The target was a DUF4878 domain-containing protein from a Gemmatimonadota bacterium.

Target sequence: MKLLPRTFGALLFGLLLSCGSQNEQFETPYDTFRAHQKAIKEGDLDLLWRTYSLAYRDQQVRASWRRLWREMPSEKTTALLQREISEEEIINDQIAYLLFDPTTLESERQSPFFYFIRENKEWKITTHLDSTFHQALERAIEQGEYKLPESF

Starting minibinder sequence: EEEEEELEVTEKLKRMLIRRILRIARKFFKGDKKIFRIAIKIAKKIKKASSKTVKYLLYLFDIAFSDDDDLDDEEKEKAARRLFRKFLRILKRR

A model of the two together, with the target as the first chain:
């Protein structure tokens, strides 16, 4: 009996390690947002960096970016953590957005969107400056994958 | 209940977008009655716009004013004129 559970447990442990890999962490835009929130709360700048798109990261000097986050006033990080998602929209297999409740934003000048682009099967936070994102959005509109009202 | 929450968020987005448009109109177009009237017309049309249209207009606003610090007032005014004309075209009704 004891040998059977140990042998079975070792097999299951190996399977669990294979199945429990971190490949699923950024499976949806909301999953990535949760990781982003966790990273801010815990000060995990490596995780935080991984939640961003290649386009975002290419525009950063990583040492300066890390210093900016490390030195951010607690008031600012608290405000980022208090933002509430009202909607998740997956436009297609390449792009998505999360919509914040505008009343939970620090300022009405802040964008109510988190923009997402899919990279290697993971959803990454990007910005409106990401030309790949807005080209994909224009293509999605043209192809009917994201339908705007007829008034176009 | 979920439908009520979605409608509330849409109205918040409309107010946000309208306030942004009117702030730009007051800042740059007080002396240009034509463009100022276009901004008012856009604001009125946004009140009747669908949720998807309002979200798309907010996205276009993000693009147009992505980096305020690098643009001088003349460049910002030109960007605003292009944006308002695009908004009016998107919101056009017969």
């Amino acid at each position: 009996m004891k040998l059977l559970p140990r042998t079975f447990g070792a097999l299951l442990f190996g399977l669990l390690l294979s199945c429990g890999s971190q490949n699923e962490q950024f499976e949806t835009p909301y999953d990535t947002f949760r990781a982003h929130q966790k990273a801010i709360k815990e000060g995990d700048l490596d995780l935080l960096w991984r939640t961003y798109s290649l386009a975002y990261r290419d525009q950063q000097v990583r040492a300066s970016w890390r210093r900016l986050w490390r030195e951010m006033p607690s008031e600012k990080t608290t405000a980022l953590l208090q933002r509430e998602i009202s909607e998740e929209e997956i436009i297609n297999d390449q792009i998505a957005y999360l919509l914040f409740d505008p009343t939970t934003l620090e300022s009405e000048r802040q964008s109510p969107f988190f923009y997402f682009i899919r990279e290697n099967k993971e959803w990454k936070i990007t910005t409106h400056l990401d030309s790949t994102f807005h080209q994909a959005l224009e293509r999605a509109i043209e192809q009917g994958e994201y339908k705007l009202p007829e008034s176009f | 209940e979920e439908e009520e929450e979605e409608l509330e968020v849409t109205e918040k987005l409309k107010r946000m977008l309208i306030r942004r448009i009117l702030r730009i109109a007051r800042k740059f177009f007080k002396g240009d009655k034509k463009i100022f009237r276009i901004a008012i017309k856009i604001a009125k049309k946004i009140k009747k716009a669908s949720s998807k249209t309002v979200k798309y207009l907010l996205y276009l606003f993000d693009i147009a004013f992505s980096d305020d610090d690098d643009l001088d007032d003349e460049e910002k005014e030109k960007a605003a004129r292009r944006l308002f004309r695009k908004f009016l075209r998107i919101l056009k009704r017969r």

All structures and outcomes described here were computed, and none rests on a binding measurement.

The first mutant, R19K+Y56F+D62G+I90E, scored far below the starting design and yielded no reliable complex. Binder Tyr56 had hydrogen bonded to target Glu138, and binder Asp62 to target Ser111 and Tyr115, both from helix 3. Phenylalanine lacks the hydroxyl and glycine the carboxylate, so either loss may have contributed.

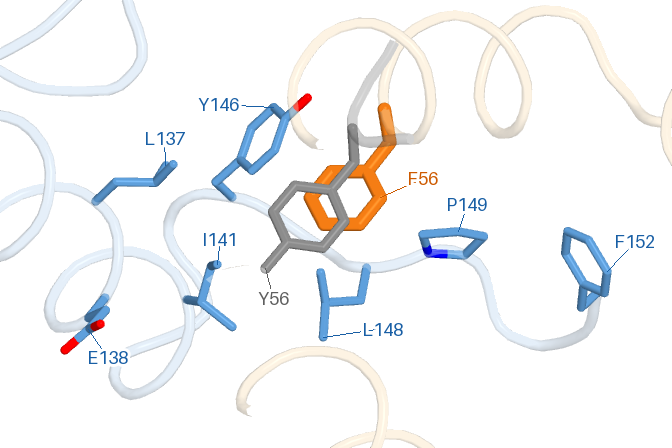
Y56F near target Glu138, Ile141 and Leu148, with the old side chain in gray, the new one in orange and target residues in blue. Each close-up shows one of several predicted models, with close polar atoms joined by dashes; the text counts only contacts that most of the models share.

S50P+K55L was predicted to strengthen binding and became the best design so far. In the loop before helix 3, binder Pro50 rested against target Pro149 and Phe152, whereas serine had only grazed Pro149. Binder Leu55 gave up the lysine's salt bridge to target Glu87 and lay against Leu99 and Phe113. Both substitutions put nonpolar side chains on nonpolar surfaces, a plausible source of the gain.

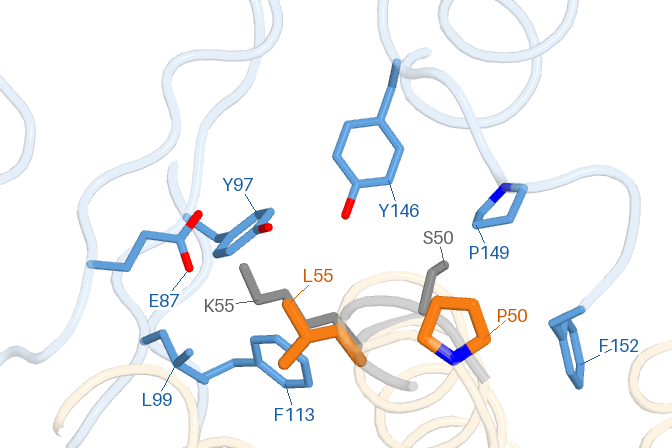
K55L and S50P with target Glu87, Leu99, Phe113, Pro149 and Phe152.

With R19Y+R20Q+K52T+Y59V, predicted affinity decreased relative to that design. In binder helix 1, Tyr19 lost the arginine's salt bridge to target Glu108, and Gln20 no longer hydrogen bonded to the backbone of target residues 108–110. Binder Tyr59 had reached target Tyr115, Phe133, His134 and Leu137, while the shorter valine met Tyr97 and Phe113 instead. The cost could have arisen on either helix.

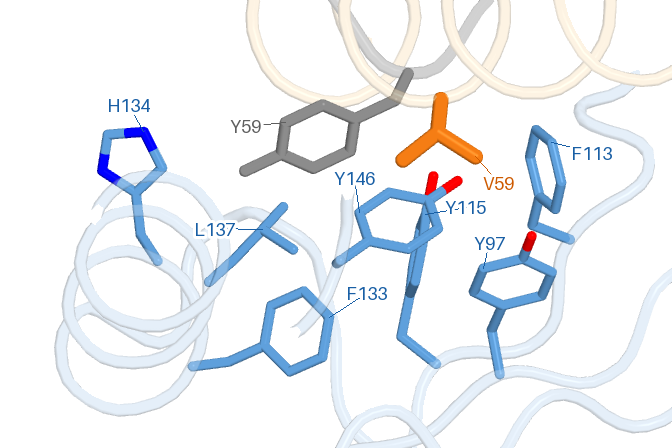
Y59V with target Tyr97, Phe113, Tyr115, Phe133, His134 and Leu137.

For T53I+Y56T, the modelled interface deteriorated sharply. Binder Ile53 contacted target Pro149 in place of Phe152. Binder Thr56 still touched target Leu148 but lost Ile141, suggesting that a small side chain could not fill the space occupied by the tyrosine ring.

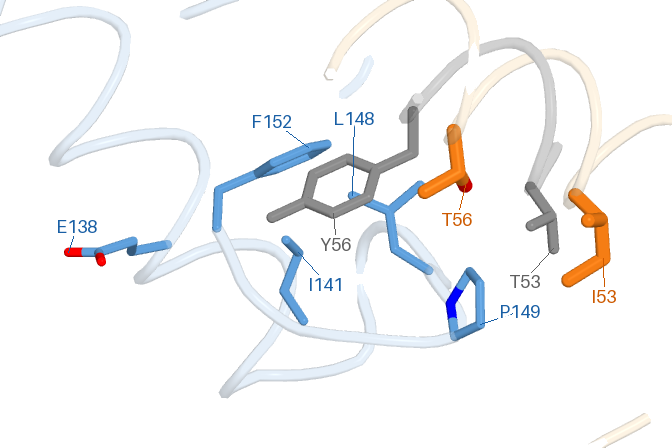
Y56T and T53I with target Ile141, Leu148, Pro149 and Phe152.

L13E+L55A+Y56M+R94W was computed to be highly unfavorable, and its placement on the target was uncertain. Binder Leu13 had sat against target Leu99, Pro102 and Pro112, a nonpolar patch poorly suited to glutamate. The mutant also shortened binder Leu55 and removed the ring of Tyr56, so several hydrophobic contacts were probably compromised together.

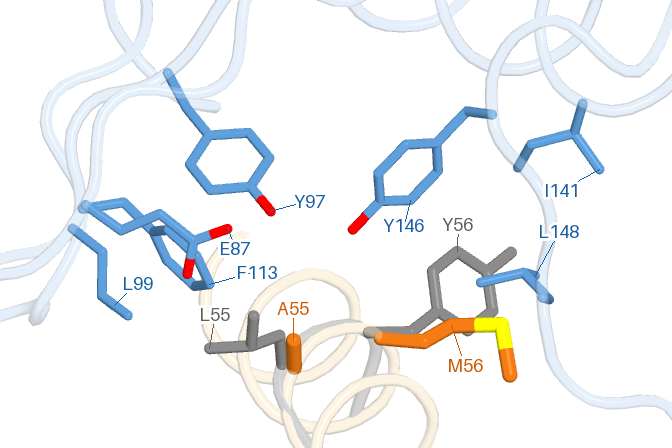
Y56M and L55A, superimposed on the earlier design's pose, with target Leu99, Phe113, Ile141 and Leu148.

The mutant A49K+L55F+Y56I+D62Q scored far below the best design so far, with no dependable binding mode. It placed a charge where binder Ala49 had touched target Phe152, enlarged binder Leu55, and again replaced both Tyr56 and the carboxylate of Asp62. Their separate effects could not be resolved.

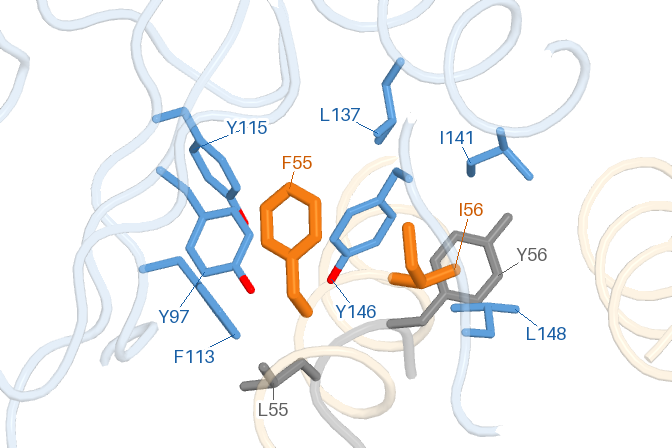
L55F and Y56I with target Tyr97, Phe113, Ile141 and Leu148.

R19K+K52E+L55I+Y59Q was predicted to weaken binding. Binder Lys19 kept the salt bridge to target Glu108, and the new side chains at binder positions 52 and 55 kept their predecessors' partners. Binder Gln59 gained a hydrogen bond to target Tyr146 but lost Phe133, His134 and Leu137. As with valine, losing the ring's reach to this target helix was a likely cost.

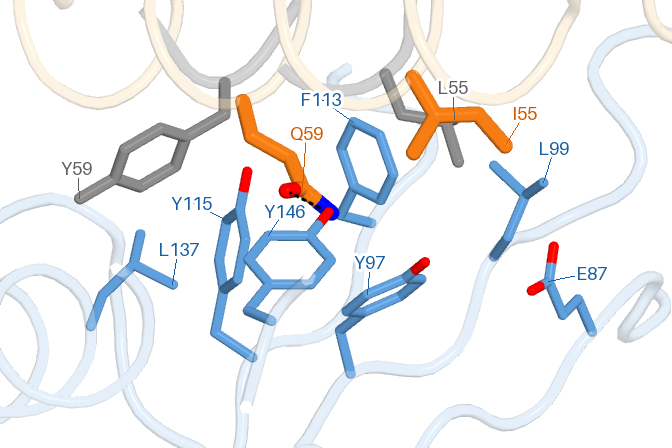
Y59Q and L55I with target Leu99, Phe113, Tyr115, Leu137 and Tyr146.

M16Y+P50F caused a large decrease in predicted affinity, and no trustworthy complex emerged. Binder Met16 had fitted among target Pro102, Glu108 and Pro112, and binder Pro50 beside target Pro149 and Phe152. A bulky ring may have crowded either site, or the binder loop may have needed proline's rigidity.

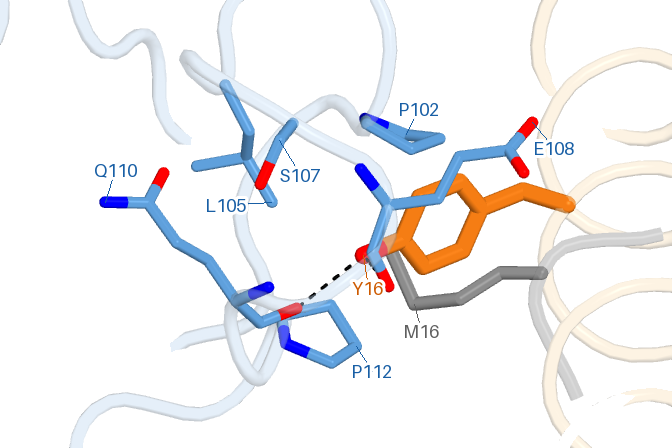
M16Y with target Pro102, Glu108 and Pro112.

With K52R+D62E+K86R, the modelled interface improved, and all three substitutions were carried forward. Binder Arg52 formed a salt bridge to target Glu89 and leaned on Tyr146, while Arg86, in binder helix 4, paired with target Glu138. Binder Glu62 preserved the hydrogen bonds to target Ser111 and Tyr115 and added packing against Ser111. The arginines' reach to acidic target residues may explain the gain, although no substitution was tested alone.

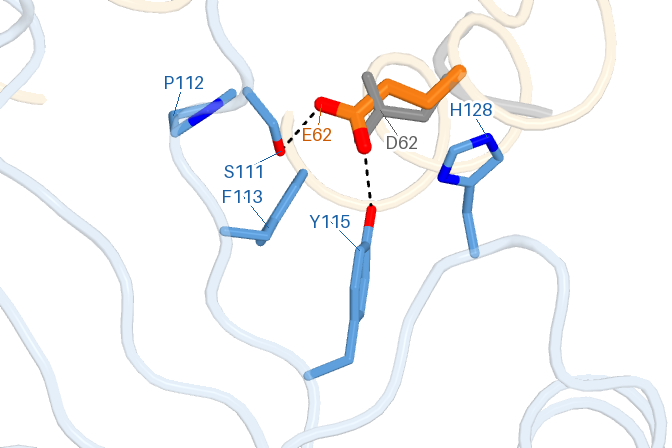
D62E with target Ser111, Tyr115 and His128.

R20K+A49V+R52H+E62R scored far below this new reference and could not be placed reliably. Binder position 62 now offered a positively charged hydrogen bond donor where a carboxylate had engaged the hydroxyls of target Ser111 and Tyr115. Histidine at binder position 52 was probably also too short and too weakly charged to pair with target Glu89.

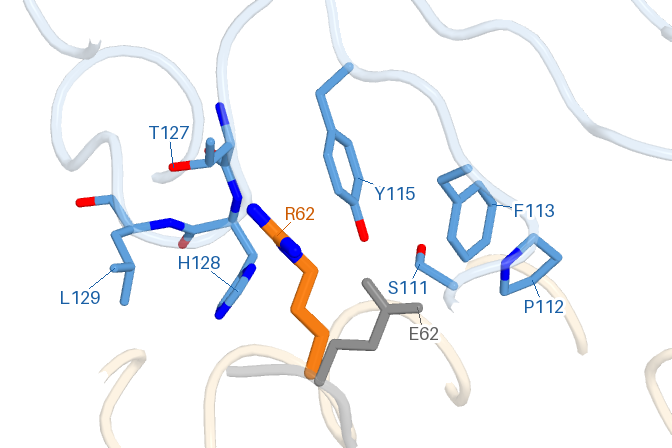
E62R, superimposed on the earlier design's pose, with target Ser111, Tyr115 and His128.

Predicted affinity increased with K12R+F28Y+T53I+I63V, which became the best design so far. Binder Ile53 nestled against target Leu148, Pro149 and Phe152, where threonine had met only Phe152. This added nonpolar contact was a plausible benefit, and it suggested that Y56T had been the liability in the earlier T53I+Y56T mutant. The other contacts did not explain the gain: binder Arg12 lost the salt bridge to target Asp101, Val63 loosened its contact with target His134, and Tyr28 lay outside the interface.

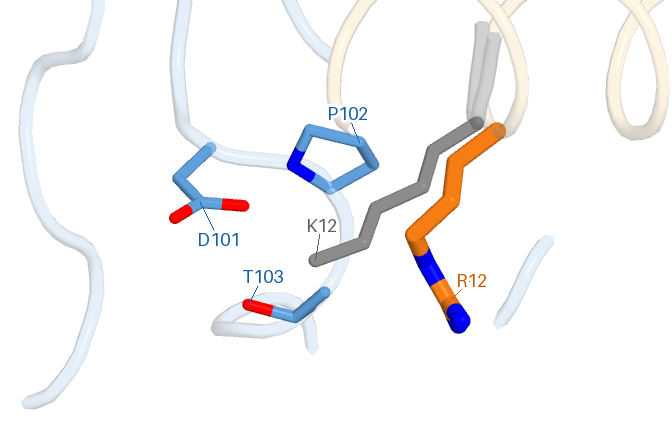
K12R with target Asp101, Pro102 and Thr103.

D68N+D73E+R82A left predicted affinity essentially unchanged and was not retained. None of these binder positions, in helix 4 and the loop preceding it, made sustained contact with the target before or after substitution.

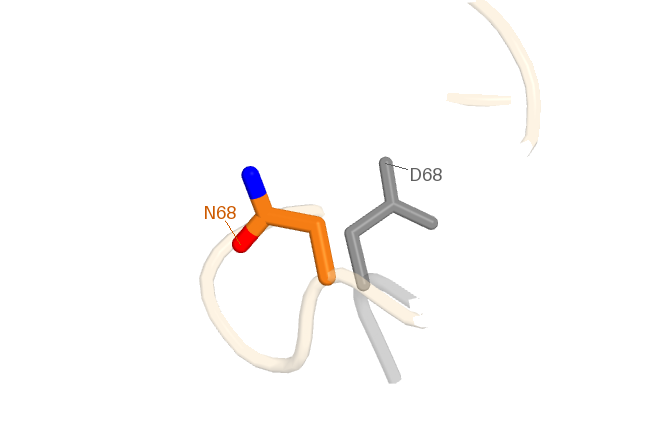
D68N, with no target residue close enough to be drawn.

S66G+D68N scored about level with the best design so far, which was kept. Binder Gly66 made a backbone hydrogen bond to target His128, which serine had only brushed, and binder Asn68 stayed clear of the target. The new bond brought no evident benefit.

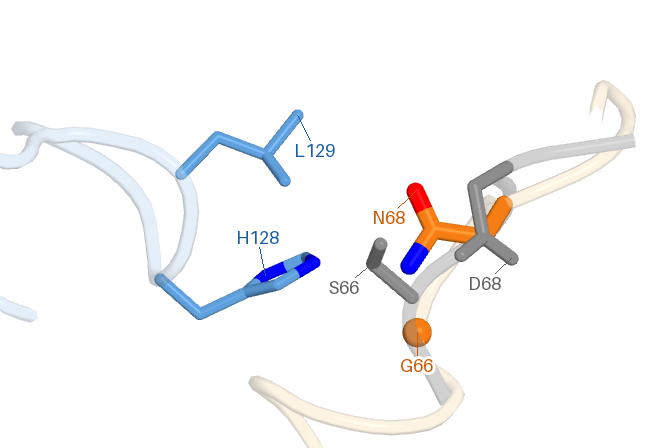
S66G and D68N with target His128 and Leu129.

A49W+R52Y+I53F was predicted to weaken binding greatly and gave no credible complex. Three large aromatic side chains may have overfilled the space beside target Leu148, Pro149 and Phe152. Tyrosine also could not reproduce the salt bridge from binder Arg52 to target Glu89.

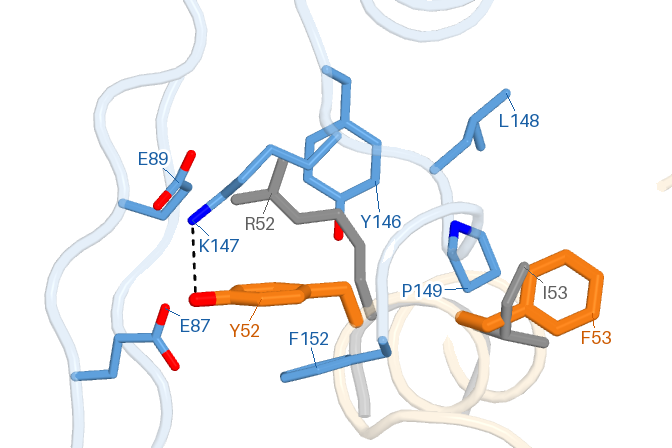
R52Y and I53F with target Glu89, Tyr146, Leu148, Pro149 and Phe152.

R20E+Y59A+E62Q was computed to be strongly unfavorable, leaving the binding mode unresolved. Glutamate could not donate the hydrogen bonds that binder Arg20 had made to the backbone of target Glu108 and Gln110, and it brought a like charge near Glu108. The mutant also removed the ring of binder Tyr59 and neutralized Glu62, so any of the three could have been responsible.

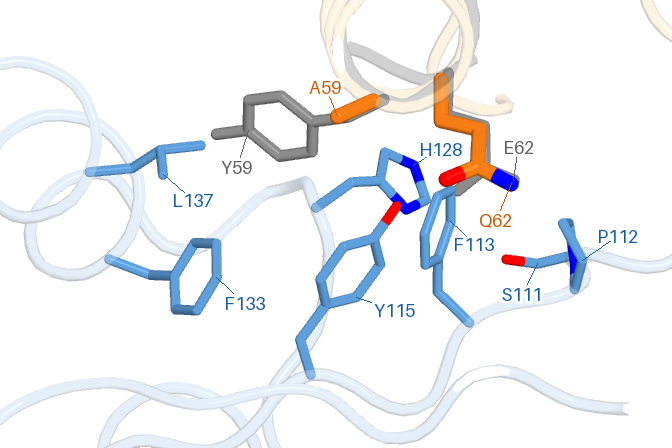
E62Q and Y59A, superimposed on the earlier design's pose, with target Ser111, Tyr115, Phe133 and Leu137.

With I53T+E62D+S66D+I90V, the modelled interface deteriorated. Binder Thr53 lost target Leu148 and only skimmed Pro149 and Phe152. Binder Asp62 kept its hydrogen bonds but no longer packed against target Ser111 and His128, while binder positions 66 and 90 remained peripheral. The result was consistent with Ile53 and Glu62 filling their sites better than the original residues.

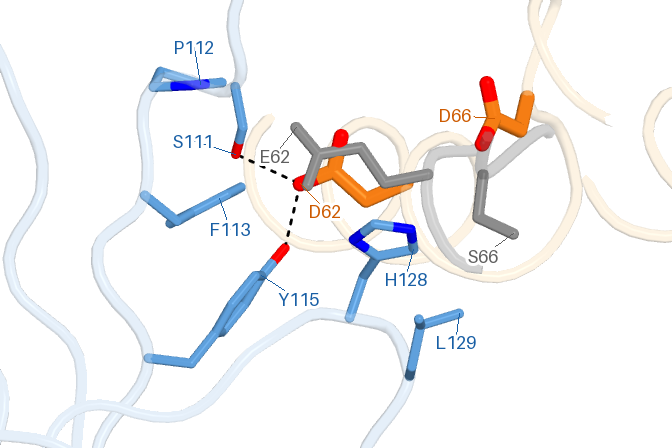
E62D and S66D with target Ser111, Tyr115, His128 and Leu129.

Predicted affinity decreased steeply for P50Y+I53V+Y59L+E62V, and the binder shifted on the target. Binder Tyr50, Val53 and Val62 made no lasting contacts, while Leu59 lost target Phe133 and His134 and picked up Tyr97, Phe113 and Tyr146. Losing attachments at both ends of helix 3 may have allowed the movement.

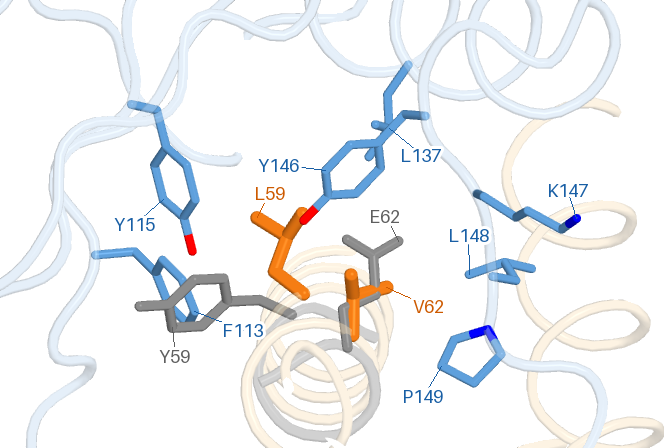
Y59L and E62V, with the earlier binder superimposed on the mutant's pose, beside target Phe113, Tyr115, Leu137 and Tyr146.

K48M+L58A+I90R scored far below the best design so far and produced no well-defined complex. Binder Leu58 had rested on target Phe113, a ring that alanine would cover poorly. Binder Lys48 and Ile90 had only grazed target Phe152, although arginine at position 90 might also have disturbed the binder's own packing.

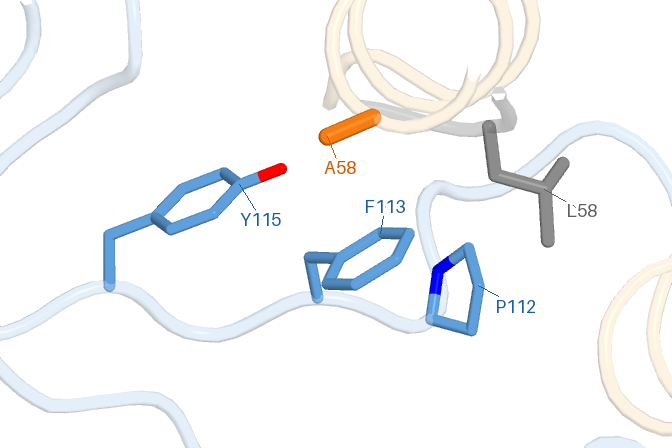
L58A with target Pro112, Phe113 and Tyr115.

The best design overall was the one obtained with K12R+F28Y+T53I+I63V, which also carried S50P+K55L and K52R+D62E+K86R. It scored far above the starting design, and its interface was modelled with confidence.

Final minibinder sequence: EEEEEELEVTERLKRMLIRRILRIARKYFKGDKKIFRIAIKIAKKIKKAPSRIVLYLLYLFEVAFSDDDDLDDEEKEKAARRLFRRFLRILKRR

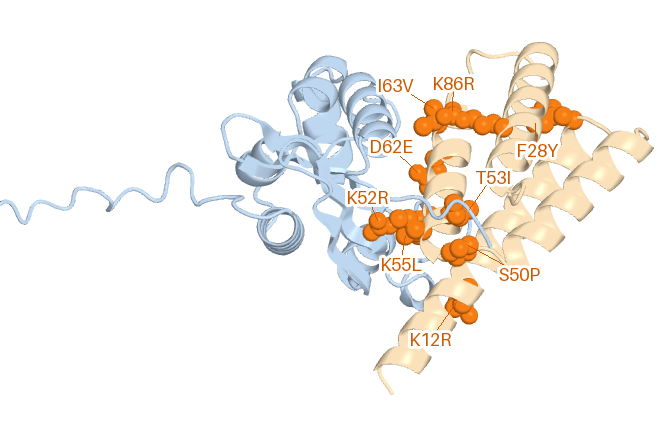
The final complex, with the target in pale blue, the binder in pale orange and side chains differing from the start as orange spheres.

Taken together, the predictions favored an interface carried by binder helix 3, with the caveat that substitutions were always tested in groups. Binder Tyr56 suited target Leu137, Glu138, Ile141 and Leu148, and binder Tyr59 suited target Tyr115, Phe133, His134 and Leu137, each supplying both a ring and a hydrogen bond. Leucines at binder positions 55 and 58 covered target Phe113, and compact nonpolar residues at 49, 50 and 53 fitted the patch formed by target Leu148, Pro149 and Phe152. Binder position 62 called for a carboxylate, preferably glutamate, facing target Ser111 and Tyr115. Arginines at binder positions 52 and 86 complemented target Glu89 and Glu138.

On binder helix 1, the predictions favored keeping nonpolar Leu13 and Met16 against target Pro112 and its surroundings, a positive charge at 19 for target Glu108, and Arg20 for the adjacent target backbone. They argued against replacing either helix 3 tyrosine, removing or reversing the charge at 62, trimming the leucines, placing a charge at 13, or crowding positions 16, 49, 50 and 53 with aromatic rings.